# A Nanobody Interface on the Pyocin Activator Protein PrtN

An aspartate projects from a helix of the Morganellaceae pyocin activator protein PrtN, placing a negative charge beside a stretch of hydrophobic side chains. The nanobody variants compared here are modelled against this surface. All structures and binding outcomes are computed predictions, and none has been measured.

Target sequence: MIKTKNEPHILPAVKPYSQQLYDLYQVAQFLKENGDSPTDILEKMRNKHYPTPNSLIKGGERYKQAPWTLEEVVDLLDIQALNHDIEYLNKLSNRKK

Starting nanobody: EVQLVESGGGVVQPGGSLRLSCAASGFTLSSYPMYWYRQAAGIERELIAAIYATGIYEYVDSVKGRFTISRDNSENTMYLQMNSLRAEDTGLYYCARNDSTYGPVQSGKRLFSWGQGTLVTVSS

Backbone model:
């Protein structure tokens, strides 16, 4: 049978906030490929004080100050969840036109 | 035409420092994921650092705290500041561009543009 692989398909990140989320995904993927567990990734994201996915997606003061959570790391590496958030953020920026 | 030109390699004693440069032409460096790789004799090319479009970055554990990746967008140039060099850091250092800036990720294969490399030798 044809060699079918489960290939990730990530939607285009074409707006400033979706680009930030996509870059966070790329950092998390970099760490995962180098052997880090989700817990290791969480610690490293916290130490760098990168904006959290929730702070990019939901806004509001409570999310700007909140530390990264393990669920955020897991969801960031889940391509369906990532694509949903990229699509939302791309769409949100279009409102301002 | 996409071109990447590394420079700044040389011979240095253990504990020394070097600063590598990667001059880019034919594209805007800050629009692409950019990487440093190194290759010692008899070993596969090893990813050591990355910098992404928004300026966020990461390192493998073996160089963290000793190496600093950065870029100057006005010069279209990426840098690797290497401090506290060790004999195990000896190798040919490449910069690389991920040919994809955003959008679908091509699983199982990364399409990169590579420089020619610059040699770093750490010996006493």
């Amino acid at each position: 049978m044809i060699k079918t692989k489960n290939e990730p398909h990530i939607l285009p990140a074409v707006k400033p906030y979706s680009q930030q989320l996509y870059d966070l995904y790329q950092v998390a993927q970099f760490l995962k490929e180098n052997g880090d567990s989700p817990t290791d990734i969480l610690e490293k994201m916290r130490n760098k004080h990168y904006p959290t996915p929730n702070s990019l997606i939901k806004g509001g003061e409570r999310y700007k100050q909140a530390p990264w959570t393990l669920e955020e790391v897991v969801d960031l590496l889940d391509i369906q969840a990532l694509n949903h958030d990229i699509e939302y953020l791309n769409k949100l920026s279009n409102r301002k036109k | 035409e996409v071109q990447l030109v590394e420079s700044g390699g040389g011979v240095v004693q253990p504990g020394g420092s070097l600063r590598l440069s990667c001059a880019a032409s034919g594209f805007t460096l800050s629009s692409y994921p950019m990487y440093w790789y190194r290759q010692a004799a008899g070993i596969e090319r090893e990813l050591i650092a990355a910098i992404y479009a928004t300026g966020i970055y990461e390192y493998v554990d073996s160089v963290k705290g000793r190496f600093t990746i950065s870029r100057d967008n006005s010069e279209n140039t990426m840098y690797l500041q290497m401090n506290s060099l060790r004999a195990e850091d000896t190798g040919l250092y490449y910069c690389a561009r991920n040919d994809s800036t955003y959008g679908p990720v091509q699983s199982g294969k990364r399409l990169f543009s590579w420089g020619q490399g610059t040699l770093v030798t750490v010996s006493s």

Numbering runs sequentially along each chain and follows no antibody scheme. In the starting complex, the binder's CDR2 loop gathers around the aspartate, Asp23, while framework residues cover target Phe30. Each candidate is made from, and compared with, the best design so far, called the baseline.

## The helix beneath CDR3 and CDR2

The first candidate changes binder Val105 to Leu, at a CDR3 position that only grazes target Pro8, Ile10 and Tyr22. Predicted affinity is essentially unchanged, and valine stays. The leucine rests against target Gln26, a contact that apparently brings no net benefit.

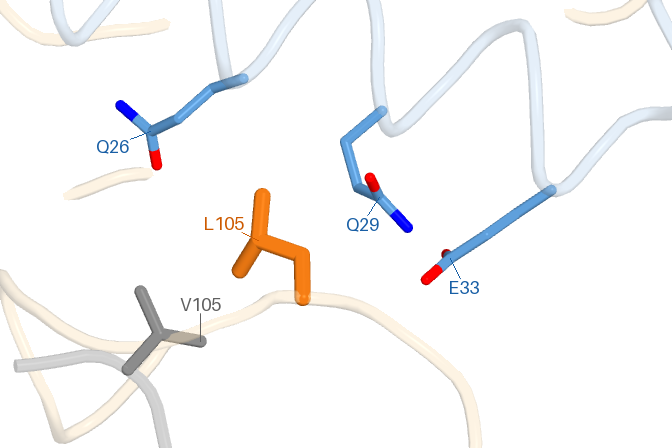
Val105 to Leu near target Gln26, Gln29 and Glu33, with the old binder overlaid on the new pose, the old side chain gray, the new one orange and target residues blue. The close-ups each come from a single predicted structure, whose polar contacts are dashed; the text counts only contacts that most of the models share.

In CDR2, Ile56 to Leu alters a side chain lying against target Asp23, Leu24, Val27 and Tyr50. The candidate ranks far higher and becomes the baseline. Leucine meets the same residues, but the pose shifts. The contacts alone do not explain the gain, although moving the branch point away from the backbone may let the loop settle more comfortably.

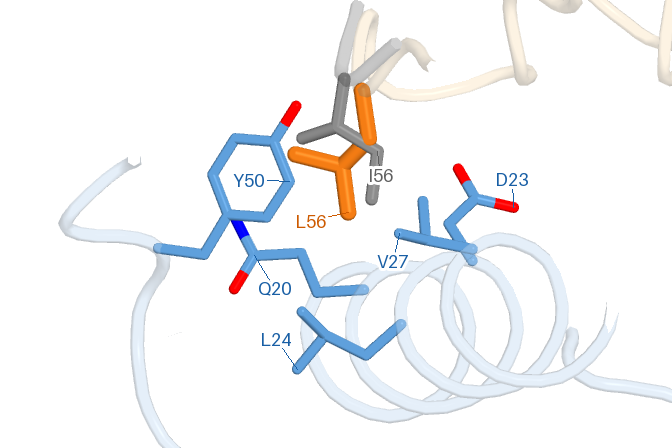
Ile56 to Leu among target Asp23, Leu24, Val27 and Tyr50.

Binder Tyr52 lies across target Asp23, Gln26 and Val27 and hydrogen-bonds to the Gln26 backbone. Changing Tyr52 to His is computed to be strongly unfavorable. No reliable pose emerges, perhaps because the smaller ring cannot both cover the helix and reach its backbone.

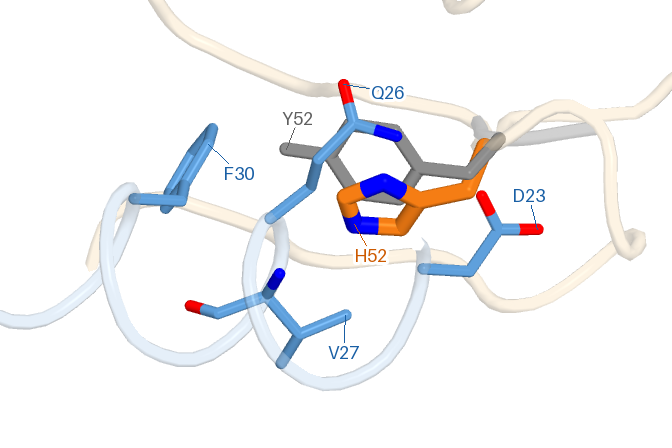
Tyr52 to His, overlaid on the baseline pose, with target Asp23, Gln26, Val27 and Phe30.

Tyr52 to Asp replaces the same helix-covering ring with a short acid. Predicted affinity is far lower, and the complex cannot be placed with confidence. The substitution probably sacrifices packing while bringing a negative charge close to target Asp23.

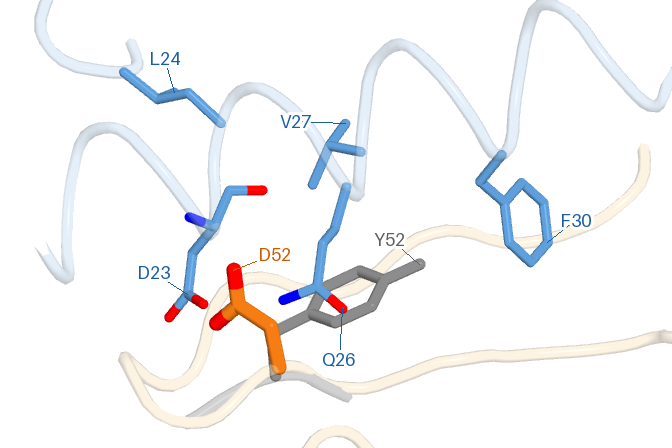
Tyr52 to Asp, overlaid on the baseline pose, with target Asp23, Gln26 and Val27.

Thr54 to Gln lengthens a binder residue that contacts target Gln19, Gln20 and Asp23, hydrogen-bonding to the aspartate through both backbone and side chain. This is expected to reduce affinity greatly. The pose shifts, and glutamine retains only the contact with Gln20. Threonine's short reach seems to hold its hydroxyl where the carboxylate can accept it.

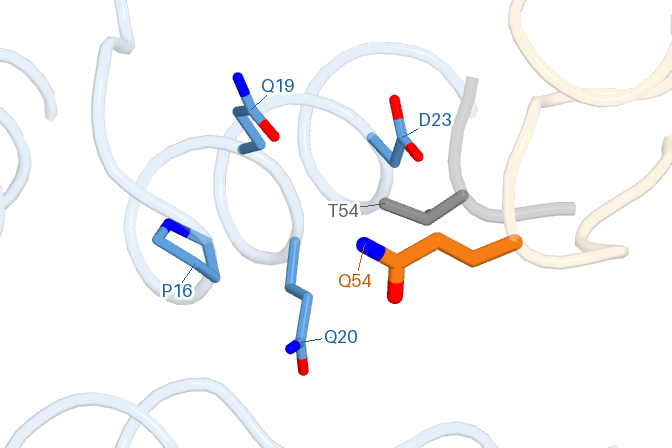
Thr54 to Gln beside target Gln19, Gln20 and Asp23.

Tyr52 to Glu puts a longer acid in place of the ring that covers target Asp23, Gln26 and Val27. The candidate ranks far lower and yields no dependable pose. Extra length evidently does not make a carboxylate a substitute for a broad, neutral ring.

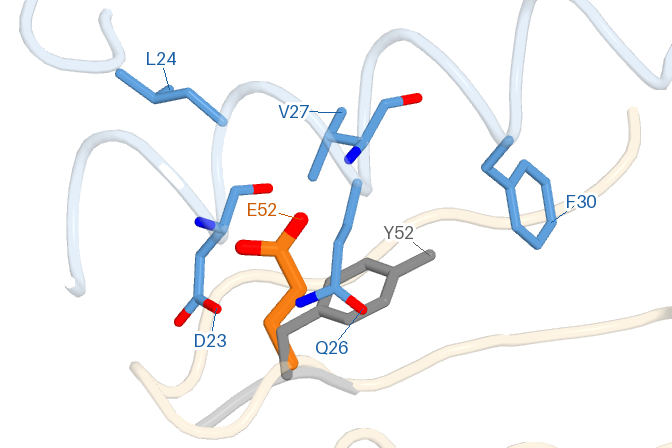
Tyr52 to Glu, overlaid on the baseline pose, with target Asp23, Gln26 and Val27.

## The flanks of CDR2 and the CDR3 loop

Binder Tyr57 leans on target Lys48 and forms backbone hydrogen bonds with Lys48 and Tyr50. Tyr57 to Thr is expected to hurt considerably, so tyrosine remains. The modelled arrangement is too uncertain to interpret, but the ring may provide support along the lysine's aliphatic stem that threonine cannot.

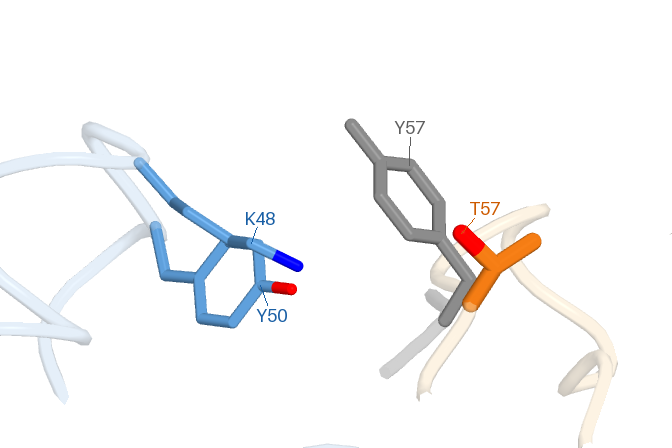
Tyr57 to Thr with target Lys48 and Tyr50.

Pro104 to Val changes a CDR3 residue with no consistent target contact. It ranks about level with the baseline and is not retained. The pose shifts and valine brushes target Pro12, probably too lightly to matter.

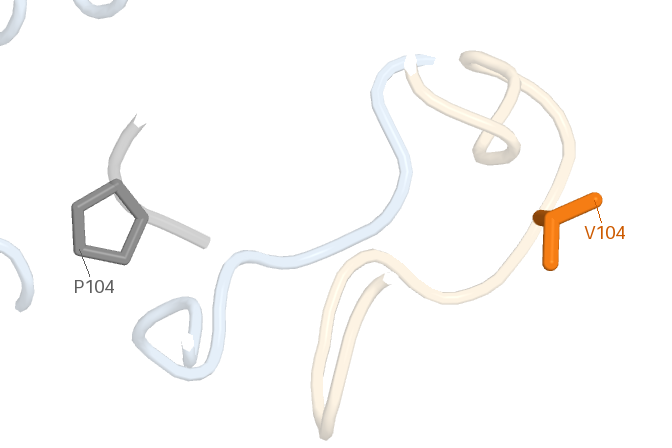
Pro104 to Val, with no target residue near enough to be drawn.

Ala53 to Ile enlarges a CDR2 residue whose contact is a backbone hydrogen bond to target Asp23. The substitution is computed to be favorable and is carried forward. Isoleucine preserves that bond and adds packing against target Gln19, whose methylene groups plausibly suit a nonpolar neighbor.

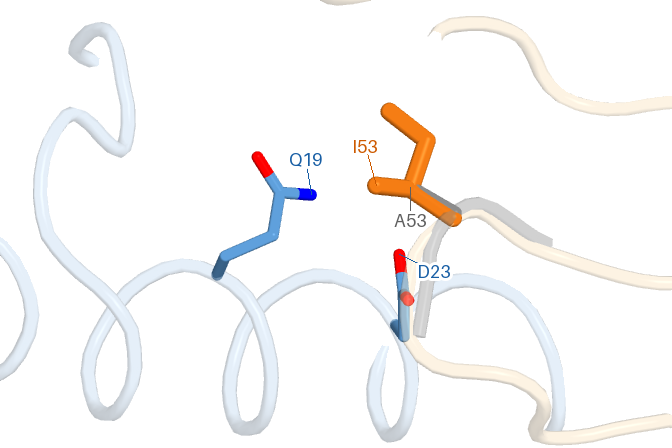
Ala53 to Ile beside target Gln19 and Asp23.

The next candidate combines Thr101 to Leu with Phe112 to Leu, both in CDR3. Thr101 makes a backbone hydrogen bond to target Tyr22, whereas Phe112 has no persistent partner on the target. Predicted affinity is higher, and both substitutions enter the baseline. Leu101 merely skims Tyr22 and Leu112 still lacks a stable contact, so the contacts offer no explanation and neither substitution can be credited alone.

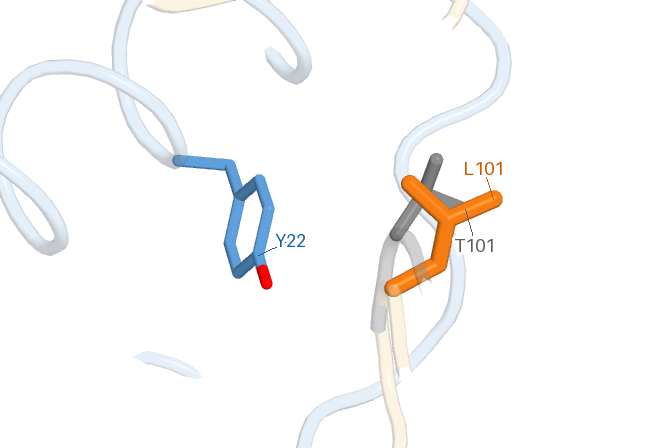
Thr101 to Leu next to target Tyr22.

## The central helix and the target's N-terminal loop

Tyr52 to Val is paired with Pro104 to Ser. The tyrosine covers target Asp23, Gln26 and Val27, while the proline now lightly touches target Glu7, Pro8 and His9. The pair ranks far lower, with no trustworthy pose. Loss of the tyrosine is the likelier cause, given the single substitutions there, although serine's effect is not isolated.

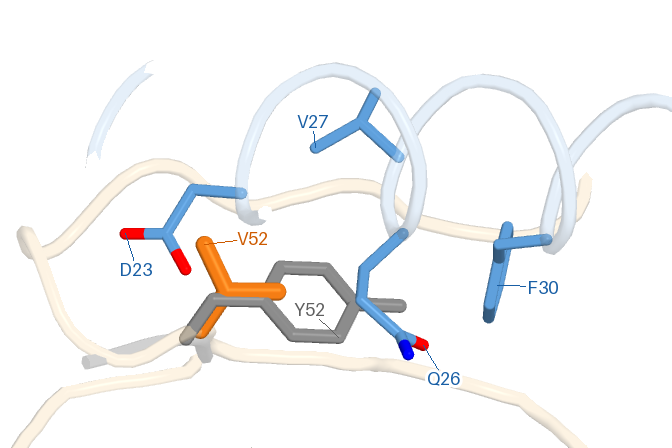
Tyr52 to Val with target Asp23, Gln26, Val27 and Phe30.

Another candidate joins Tyr52 to His, at the same helix contact, with Tyr102 to Ile. In the baseline, binder Tyr102 nestles among target Ile10, Pro12, Ala13 and Tyr22, hydrogen-bonding to Gln19 and the Ala13 backbone. The combination is expected to reduce affinity sharply, and its placement is unresolved. Histidine alone is strongly unfavorable on an earlier baseline, so this says little about position 102.

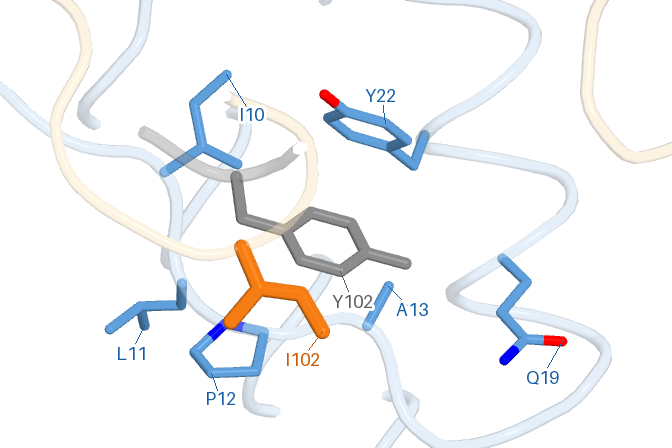
Tyr102 to Ile among target Ile10, Pro12, Ala13, Gln19 and Tyr22.

In CDR1, Pro33 to Gln replaces a residue in marginal contact with target Gln26. Predicted affinity is lower. Glutamine packs against Gln26 and hydrogen-bonds to it, but binder Val105 loses its contact with target Ile79. That loss, or the removal of proline's rigidity, may outweigh the new bond.

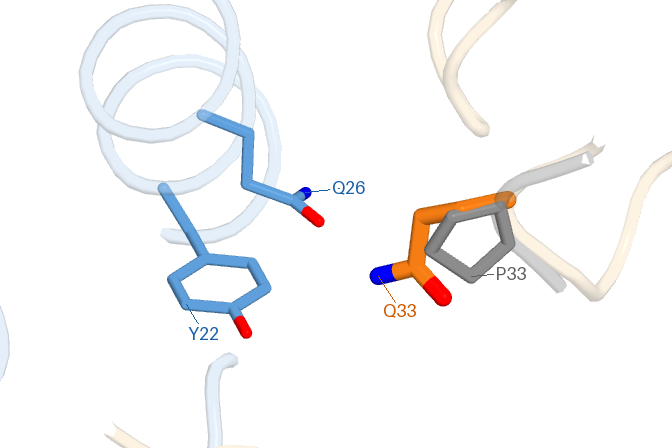
Pro33 to Gln near target Tyr22 and Gln26.

Leu56 to Asp introduces a charge where the binder meets target Asp23, Leu24, Val27 and Tyr50. It is computed to be highly unfavorable, and no convincing complex forms. A carboxylate here would probably have to shed water against nonpolar side chains while being repelled by Asp23.

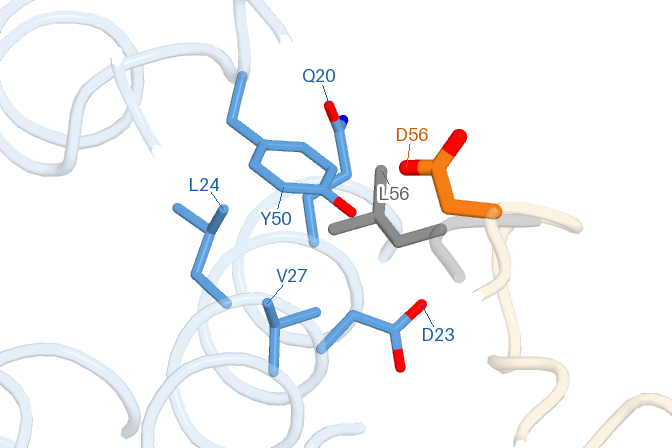
Leu56 to Asp among target Asp23, Leu24, Val27 and Tyr50.

Tyr52 to Ser and Leu101 to Gln together change the ring over target Asp23, Gln26 and Val27 and the leucine that skims target Tyr22. The candidate ranks far below the baseline and has no well-defined pose. Serine keeps a hydroxyl but lacks tyrosine's reach and surface, which could account for the result, though glutamine may contribute.

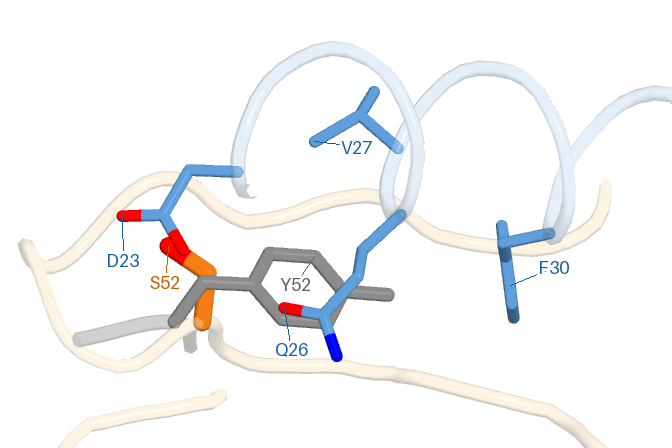
Tyr52 to Ser with target Asp23, Gln26, Val27 and Phe30.

## Polar contacts at target Lys48 and Asp23

Tyr57 to Thr recurs on the current baseline, where tyrosine still rests on target Lys48 and bonds through its backbone to Lys48 and Tyr50. Predicted affinity is again much lower. Here the backbone bonds survive, but the packing on Lys48 disappears. Binder Ile53 also loses its packing on target Gln19, and binder Tyr102 its hydrogen bond to that residue, suggesting that the ring helps orient the wider interface. Binder Asp61 moves clear of the like-charged target Asp36, apparently without compensating.

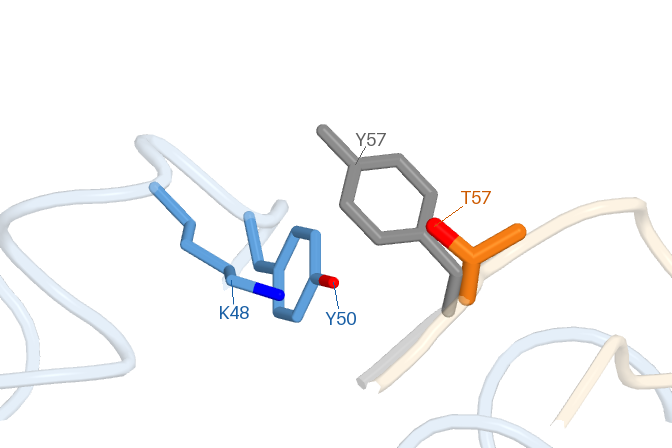
Tyr57 to Thr beside target Lys48 and Tyr50.

Ile53 to Pro alters the binder residue that contacts target Gln19 and forms a backbone hydrogen bond to Asp23. The substitution is expected to hurt and is not kept. Proline only grazes those residues and has no amide hydrogen to donate, a likely reason for the decline. Elsewhere, binder Val60 gains contact with target Asn34, and binder Val105 trades target Ile79 for Gln26 and Gln29.

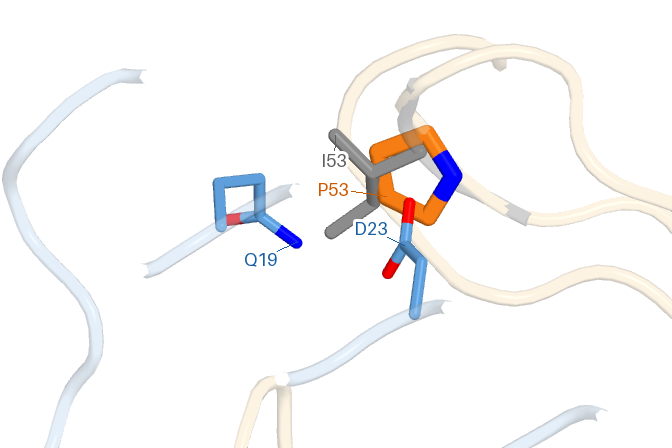
Ile53 to Pro beside target Gln19 and Asp23.

Glu58 to Val replaces a binder residue that lies against target Val27, Phe30 and Leu31 and forms a salt bridge with Lys48. The change is computed to be roughly neutral, and the baseline stands. Valine keeps the hydrophobic contacts without the salt bridge, and binder Lys64 no longer sits near target Lys44. Either the bridge contributes little, or the relief of repulsion offsets its loss.

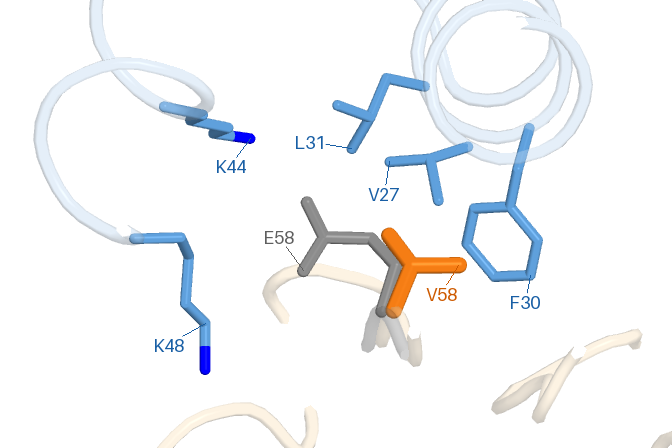
Glu58 to Val with target Val27, Phe30, Leu31, Lys44 and Lys48.

## The assembled interface

The best design carries Ala53 to Ile, Ile56 to Leu, Thr101 to Leu and Phe112 to Leu. It ranks far higher than the starting nanobody, and its interface is predicted with confidence.

Final nanobody: EVQLVESGGGVVQPGGSLRLSCAASGFTLSSYPMYWYRQAAGIERELIAAIYITGLYEYVDSVKGRFTISRDNSENTMYLQMNSLRAEDTGLYYCARNDSLYGPVQSGKRLLSWGQGTLVTVSS

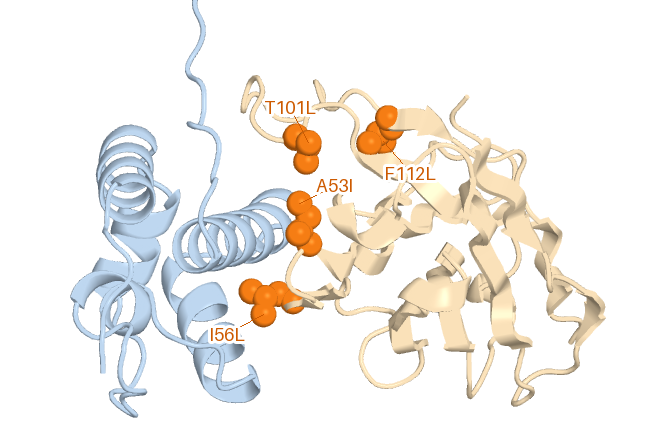
The whole final complex, with the target pale blue, the binder pale orange and side chains that differ from the start shown as orange spheres.

The predictions favor a binder whose CDR2 fits closely around target Asp23 and the adjoining hydrophobic surface. This calls for tyrosine at binder position 52 to cover the helix, a nonpolar residue with a free backbone amide at 53, such as isoleucine, and threonine at 54 to hydrogen-bond to the aspartate. Leucine is strongly preferred to isoleucine at 56, as is tyrosine to threonine at 57, against target Lys48. Position 58 accepts either glutamate or valine, both of which contact target Val27, Phe30 and Leu31.

Around this core, binder Leu47, Ala50 and Val60 cover target Phe30, binder Tyr102 engages the target's N-terminal loop, and binder Arg110 pairs with target Glu33, although no candidate isolates their contributions. Binder positions 104 and 105 tolerate the single nonpolar replacements tried. The predictions disfavor acids at 52 or 56, smaller residues in place of Tyr52 or Tyr57, proline at 53, and glutamine at 33 or 54.